# Side chains at the interface of a CDC48 subdomain minibinder

An arginine on a strand of the target offers both its long side chain and its backbone to a binder, while a helix elsewhere in the site presents a hydrophobic face. The target is a CDC48 N-terminal subdomain domain-containing protein from Thermoprotei, and the binder is an 84-residue, three-helix miniprotein. All structures and binding effects described here are computed rather than measured.

Target sequence: MSESSESEKREERKIDIKALVAVIPPASQVLGRHQKKTIPERRIRIRLSEDVERDKAKINPSLAKELGIKDKLVIVVAGRKRFVFNSVLDDSVKVNEAYVNAELMRDNGIADNSIATIRRVGS

Starting binder sequence: HMTLEELENLMMEIYIEAREELEAKAGGDELKKMYMSYLASQVWNVLEKIQSQLKGQGASNAEVAKFLIENKDYIIELFKEKLN

Modelled complex:
Amino acid sequence: MSESSESEKREERKIDIKALVAVIPPASQVLGRHQKKTIPERRIRIRLSEDVERDKAKINPSLAKELGIKDKLVIVVAGRKRFVFNSVLDDSVKVNEAYVNAELMRDNGIADNSIATIRRVGS
Amino acid sequence: HMTLEELENLMMEIYIEAREELEAKAGGDELKKMYMSYLASQVWNVLEKIQSQLKGQGASNAEVAKFLIENKDYIIELFKEKLN
């Protein structure tokens, strides 16, 4: 029993997880009829570097391949800003990270290790 | 005493685990692999909604983290069902 260590019983907080997921269509419904075209994206950590130029973002080549990134990429930080960068491929960068200019991020109030979305430039 | 950054780190770990399981479930099916990227993005959105709802009920970051840990496997299984 996990009502536990505080010596008090209380009801578990009520979140209807099943309802939150239920609004998402199953693949069989989408793939068998009309497929909405979407640009692949991934959540990554923003890493700050003084050595990366302001118009550049360093990412792992595997991430670039997964997302179809050729020369430009988009990073979106929720509630703040959308950035377009020229990609720089570097095997030493972890797949779930992107290195960007530290001064640029500080100017925009974005801290190291912030969570962002990365994707290719749409056409 | 748990910071928001620590909670977000946990959420990122859950998101990565969910993405890995969805990728495995999709296997070599190219159409499912395309939809998997969308599903993974929705995993993150659901984690954020859970955080927001729990915070609205007065939960601390630590309580949100505990809830997410306790329900991680259930959340992931619900998403994997979307690839059936």

## Helix 2 and the target's Arg43 strand

What do L31D and Y35E in helix 2, with L78I in helix 3, do to the starting design? Predicted binding is essentially unchanged, so the start remains the running best. Asp31 lets go of target Leu31. Glu35 keeps target Ala27 but loses the tyrosine's contacts with Pro25 and Val30, while Ile78 adds target Lys18. Binder Tyr38 takes over the hydrogen bond to the target's Pro25 backbone, which may compensate.

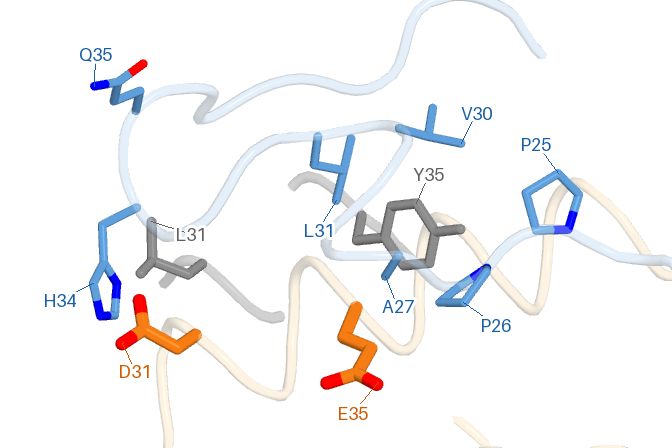
Y35E and L31D near target Pro25, Ala27, Val30 and Leu31, with old side chains gray, new ones orange and target residues blue. Each close-up shows one of several predicted models, with close polar atoms joined by dashes; the text goes by what most predictions agree on, which may be fewer bonds.

How does S37L in helix 2 fare? It reduces predicted binding and is dropped. Serine rests against target Pro40 and hydrogen-bonds to the backbone of target Glu41, whereas leucine only grazes that glutamate. Giving up these contacts without a replacement probably explains the cost.

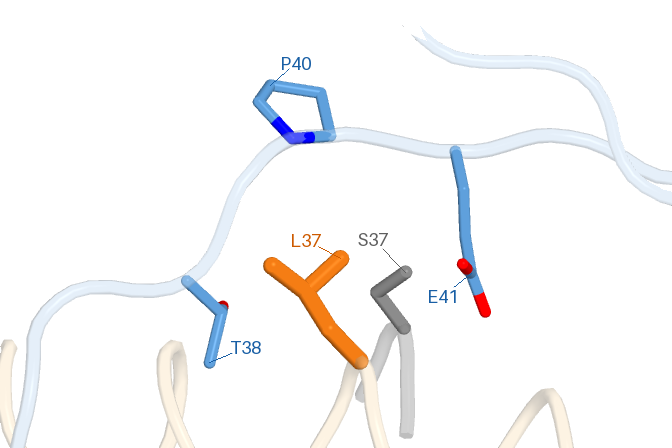
S37L beside target Thr38, Pro40 and Glu41.

What follows from M12F in helix 1? Predicted binding is improved, and this variant becomes the running best. Phenylalanine keeps methionine's contacts with target Arg43, Ile44 and Ile115 and also reaches Arg45 and Asn96. The broad, rigid ring seems to cover this strand surface more fully.

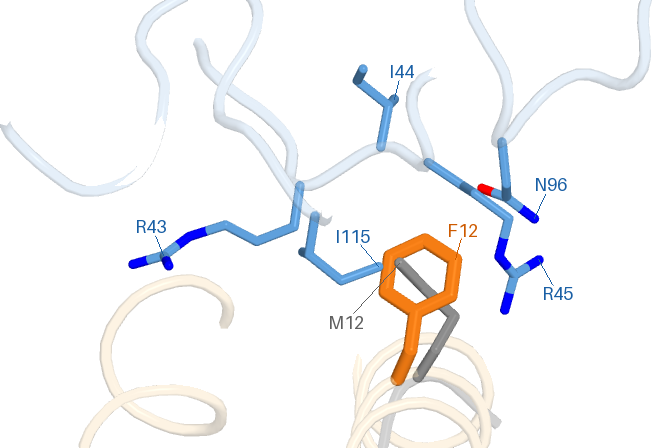
M12F among target Arg43, Ile44, Arg45, Asn96 and Ile115.

## The hydrophobic face and its rim

What happens with N45Q in helix 2, G58E in the following loop and L78W in helix 3? Predicted binding stays about level, and none is kept. Binder positions 45 and 58 lose only glancing contacts with target Arg43 and Arg13, respectively. Trp78 retains target Val21 and exchanges Ile17 and Lys18 for Ile24, plausibly an even trade of nonpolar surface.

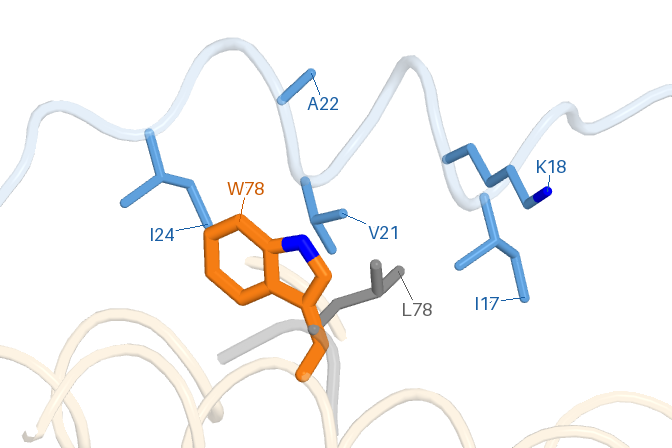
L78W near target Ile17, Lys18, Val21 and Ile24.

How does E5Y in helix 1, combined with L31N and V46F in helix 2, compare? The running best stands, with predicted binding much the same. Tyr5 hydrogen-bonds to target Asn113, which glutamate only brushes, and Phe46 adds target Ile17 to valine's Leu20 and Val21. Asn31 largely withdraws from target Leu31. The added contacts bring no net advantage in this combination.

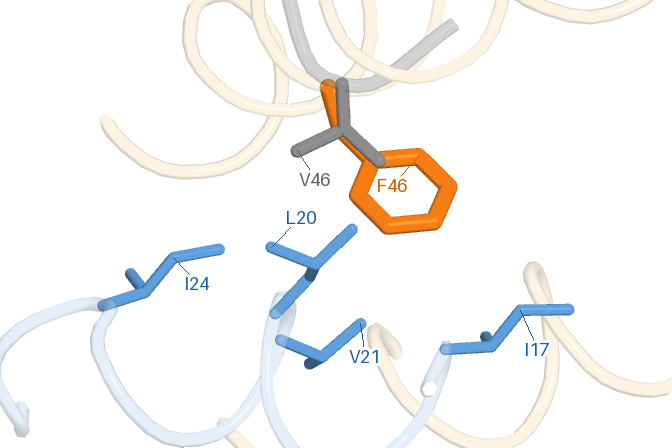
V46F facing target Ile17, Leu20, Val21 and Ile24.

What does N84V do at the binder's C-terminus? Predicted binding is effectively unchanged, and the mutation is left behind. Asparagine skims target Ser28, and valine skims Ala27 and Ser28, so this position is probably too peripheral to matter much.

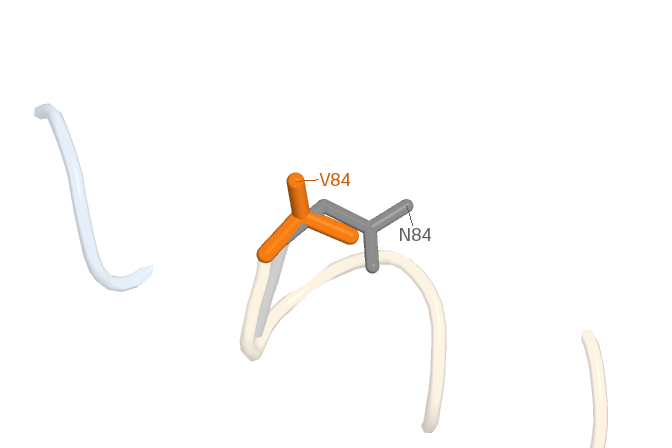
N84V, with no target residue close enough to be drawn.

## Around the target's Arg42, Arg43 and Leu31

What is the effect of Y15I in helix 1? Predicted binding is reduced, so tyrosine stays. Isoleucine still lies against target Arg43, but its side chain cannot make tyrosine's hydrogen bond to that residue's backbone. This is a likely cause, although other contacts also disappear, including that of binder Val46 with target Leu20.

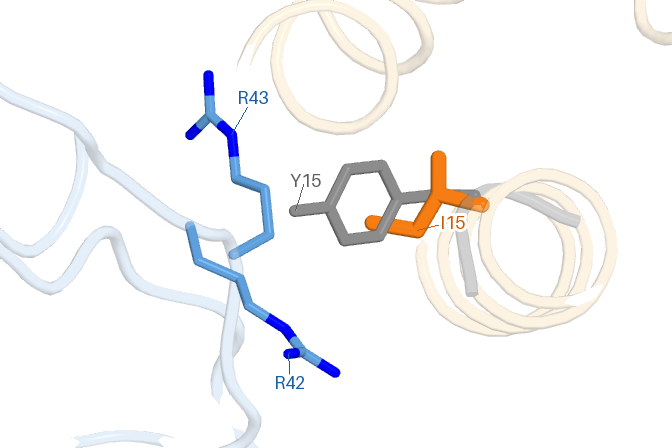
Y15I beside target Arg42 and Arg43.

How does the design respond to L31E in helix 2? Predicted binding holds about steady, and the running best is retained. Glutamate leans on target Leu31 as leucine does, presumably through its methylene groups. Elsewhere, binder Tyr38 gains target Pro25 and Val30, while binder Lys82 loses its hold on target Pro26 and the Val21 backbone.

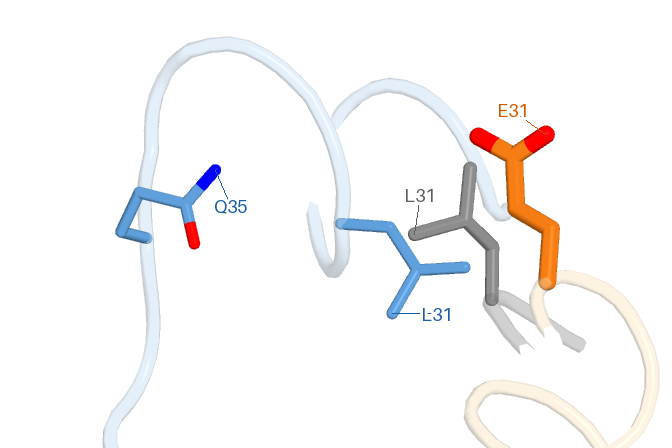
L31E near target Leu31 and Gln35.

What comes of Y15F and E23R in helix 1, together with E63Y in helix 3? Predicted binding is greatly reduced, and all are discarded. Phe15 loses both the packing and the hydrogen bond to target Arg43, and Tyr63 forfeits a salt bridge to target Arg13. Arg23 removes a negative charge near target Glu66 but finds no lasting partner. Binder Phe12, Ile16 and Arg19 also shed contacts, suggesting that helix 1 loosens, though no single mutation can be blamed.

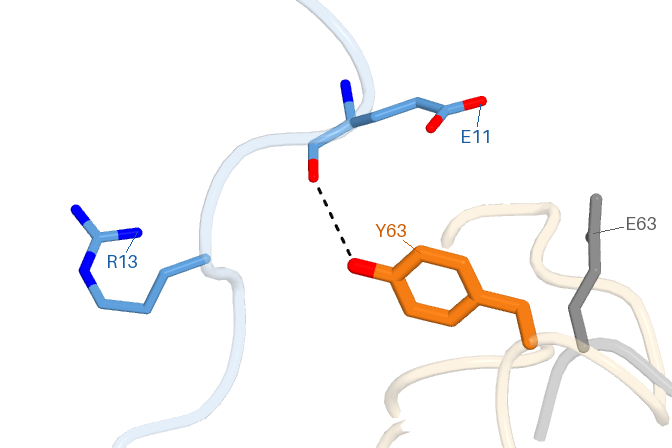
E63Y near target Glu11 and Arg13.

Where do E5K in helix 1 and L31K and S41E in helix 2 leave the design? Predicted binding is greatly improved, and all three enter the running best. Lys5 hydrogen-bonds to target Ser114 in place of a faint contact with Asn113, and Lys31 maintains the contact with target Leu31. Binder Ser41 hydrogen-bonds to target Glu41 and Arg43; its glutamate replacement lies against target Arg42 and engages Arg43 through a salt bridge and a backbone hydrogen bond. An acid plausibly suits these arginines, but the gain belongs to the set.

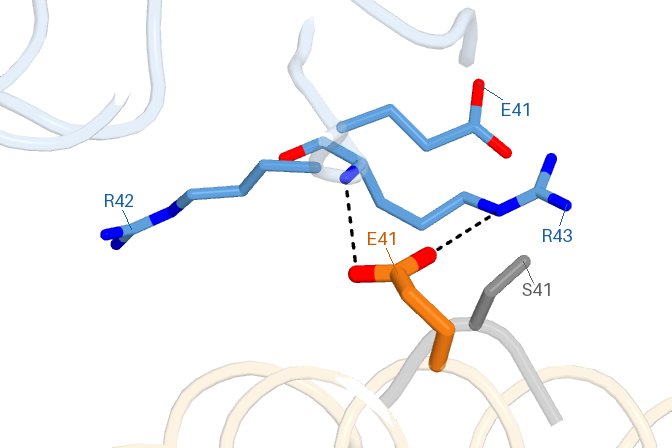
S41E facing target Glu41, Arg42 and Arg43.

## The flanks at target Arg13 and Glu66

What results from I50M and Q57E in helix 2, plus K82V in helix 3? There is no clear change in predicted binding, and none is adopted. Met50 extends from target Ile15 to Ile17, but Glu57 leaves target Arg13. Val82, short and nonpolar, loses lysine's packing and backbone hydrogen bond at target Ile24. These effects may cancel, or each may be small.

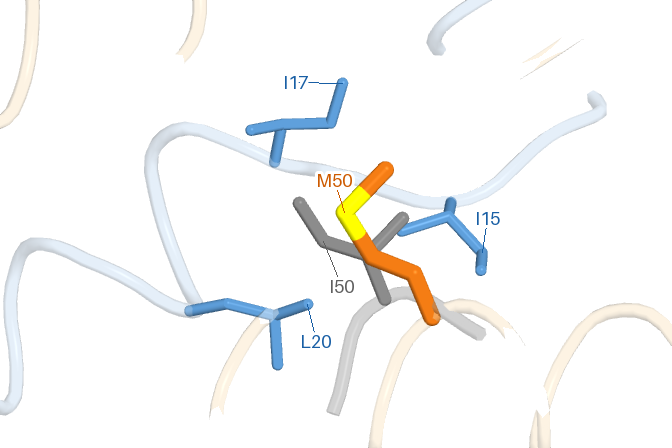
I50M near target Ile15, Ile17 and Leu20.

What about Q57H alone? Predicted binding is roughly unchanged, and glutamine remains. Histidine gives up glutamine's contact with target Arg13, which suggests that this contact contributes little.

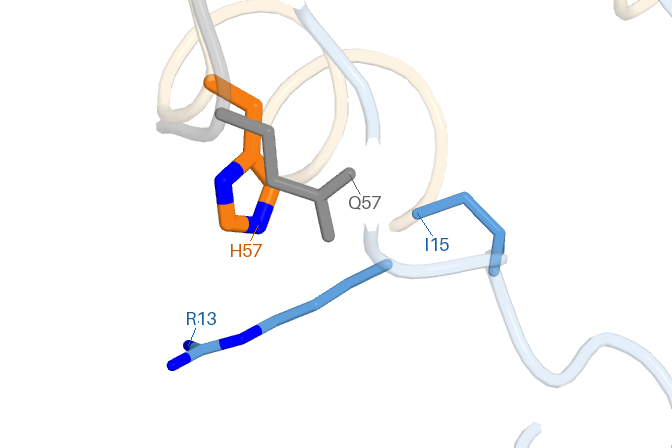
Q57H near target Arg13 and Ile15.

How does E23K in helix 1 turn out? It improves predicted binding and joins the running best. Glutamate sits close to the similarly charged target Glu66, whereas lysine makes no persistent contact. Relief of repulsion is the likely reason. The earlier E23R may offer the same benefit, masked by its companion mutations.

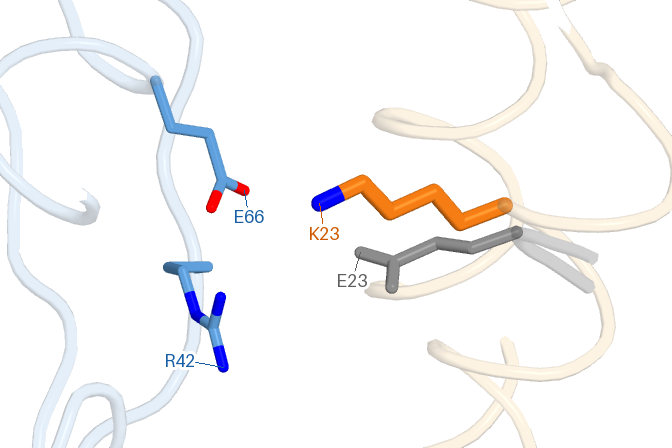
E23K near target Arg42 and Glu66.

## Along the target's strands

What do E41K and Q53K in helix 2, with A59Q in the next loop, produce? Predicted binding is reduced, and the variant is set aside. Lys41 forms a salt bridge with target Glu41, removing a like-charge pairing, but abandons target Arg42 and Arg43. Lys53 still meets target Ile15, while Gln59 loses alanine's contact with target Arg13. Leaving the strand's arginines may be costly, though the variant does not isolate this.

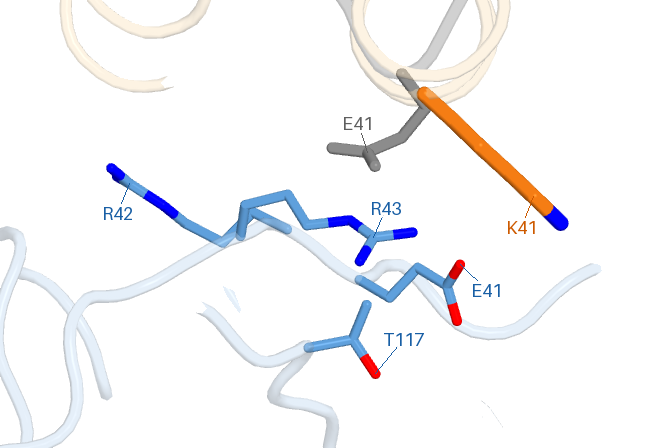
E41K beside target Glu41, Arg42, Arg43 and Thr117.

How does Y15W in helix 1 compare? Predicted binding is reduced, leaving the running best in place. Tryptophan spreads over target Arg42 as well as Arg43 but lacks tyrosine's hydrogen bond to the backbone. Isoleucine and phenylalanine also lose that bond, so a well-placed hydroxyl appears to matter more than bulk.

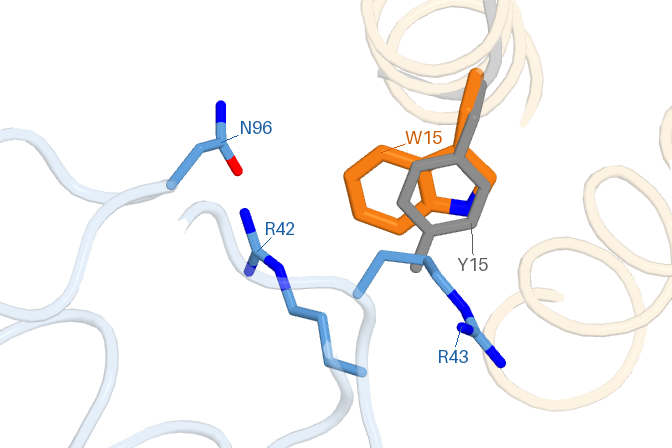
Y15W beside target Arg42, Arg43 and Asn96.

What happens when K5M and E13D in helix 1 accompany S37L in helix 2? Predicted binding is improved, and all three are carried forward. Met5 settles against target Asn113 and Ser114, in a region that lysine by now only brushes. Asp13 forms a salt bridge with target Arg45 where glutamate has no stable partner, and binder Asn9 gains a hydrogen bond to the target's Asn113 backbone. Binder Glu41, however, loses its salt bridge to target Arg43. Leu37 merely grazes target Glu66; it may be tolerated here because serine has already lost its firm contacts.

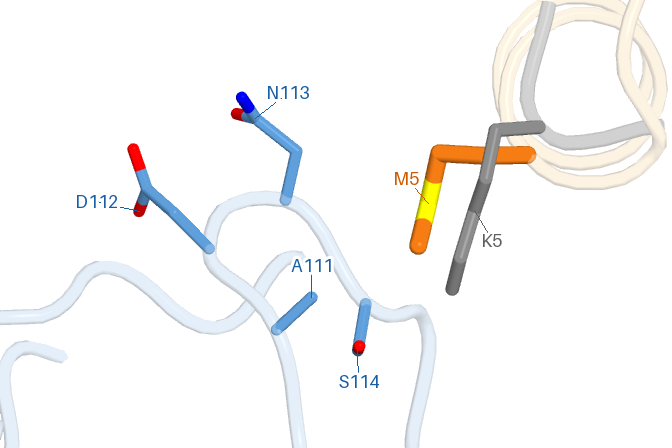
K5M near target Ala111, Asp112, Asn113 and Ser114.

## The whole interface

The best design overall carries E5M, M12F, E13D, E23K, L31K, S37L and S41E, and its predicted binding is greatly improved over the start.

Final binder sequence: HMTLMELENLMFDIYIEAREELKAKAGGDEKKKMYMLYLAEQVWNVLEKIQSQLKGQGASNAEVAKFLIENKDYIIELFKEKLN

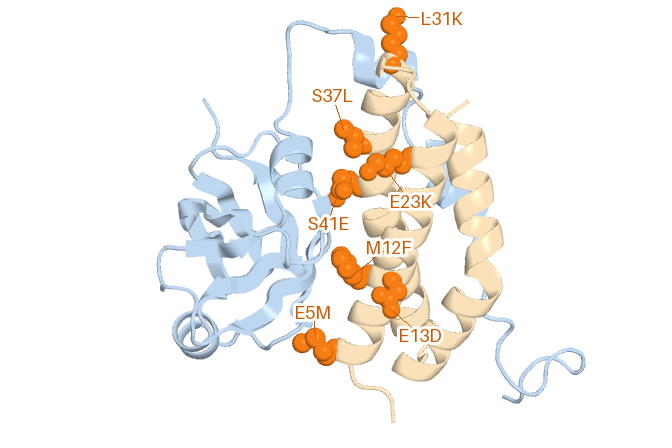
The final complex, with the target pale blue, the binder pale orange and side chains that differ from the start as orange spheres.

Along the target's Arg43 strand, the predictions favor phenylalanine at binder position 12 for broad packing and tyrosine at 15 for its hydrogen bond to the backbone. At binder position 23, near target Glu66, they favor lysine over glutamate. Acids at binder positions 13 and 41 and methionine at 5 are supported only in combination with other mutations.

The target's Ile15, Ile17, Leu20, Val21 and Ile24 are covered largely by nonpolar binder residues, including Val46, Ile50, Phe67, Leu78 and Phe79, and variants with larger side chains there show no predicted gain. Binder positions 31, 57 and 84 appear tolerant. The predictions argue against replacing binder Tyr15, placing an acid at 23 or removing Ser37 while it still grips the target. More tentatively, they discourage lysine at binder position 41 and breaking the salt bridge between binder Glu63 and target Arg13.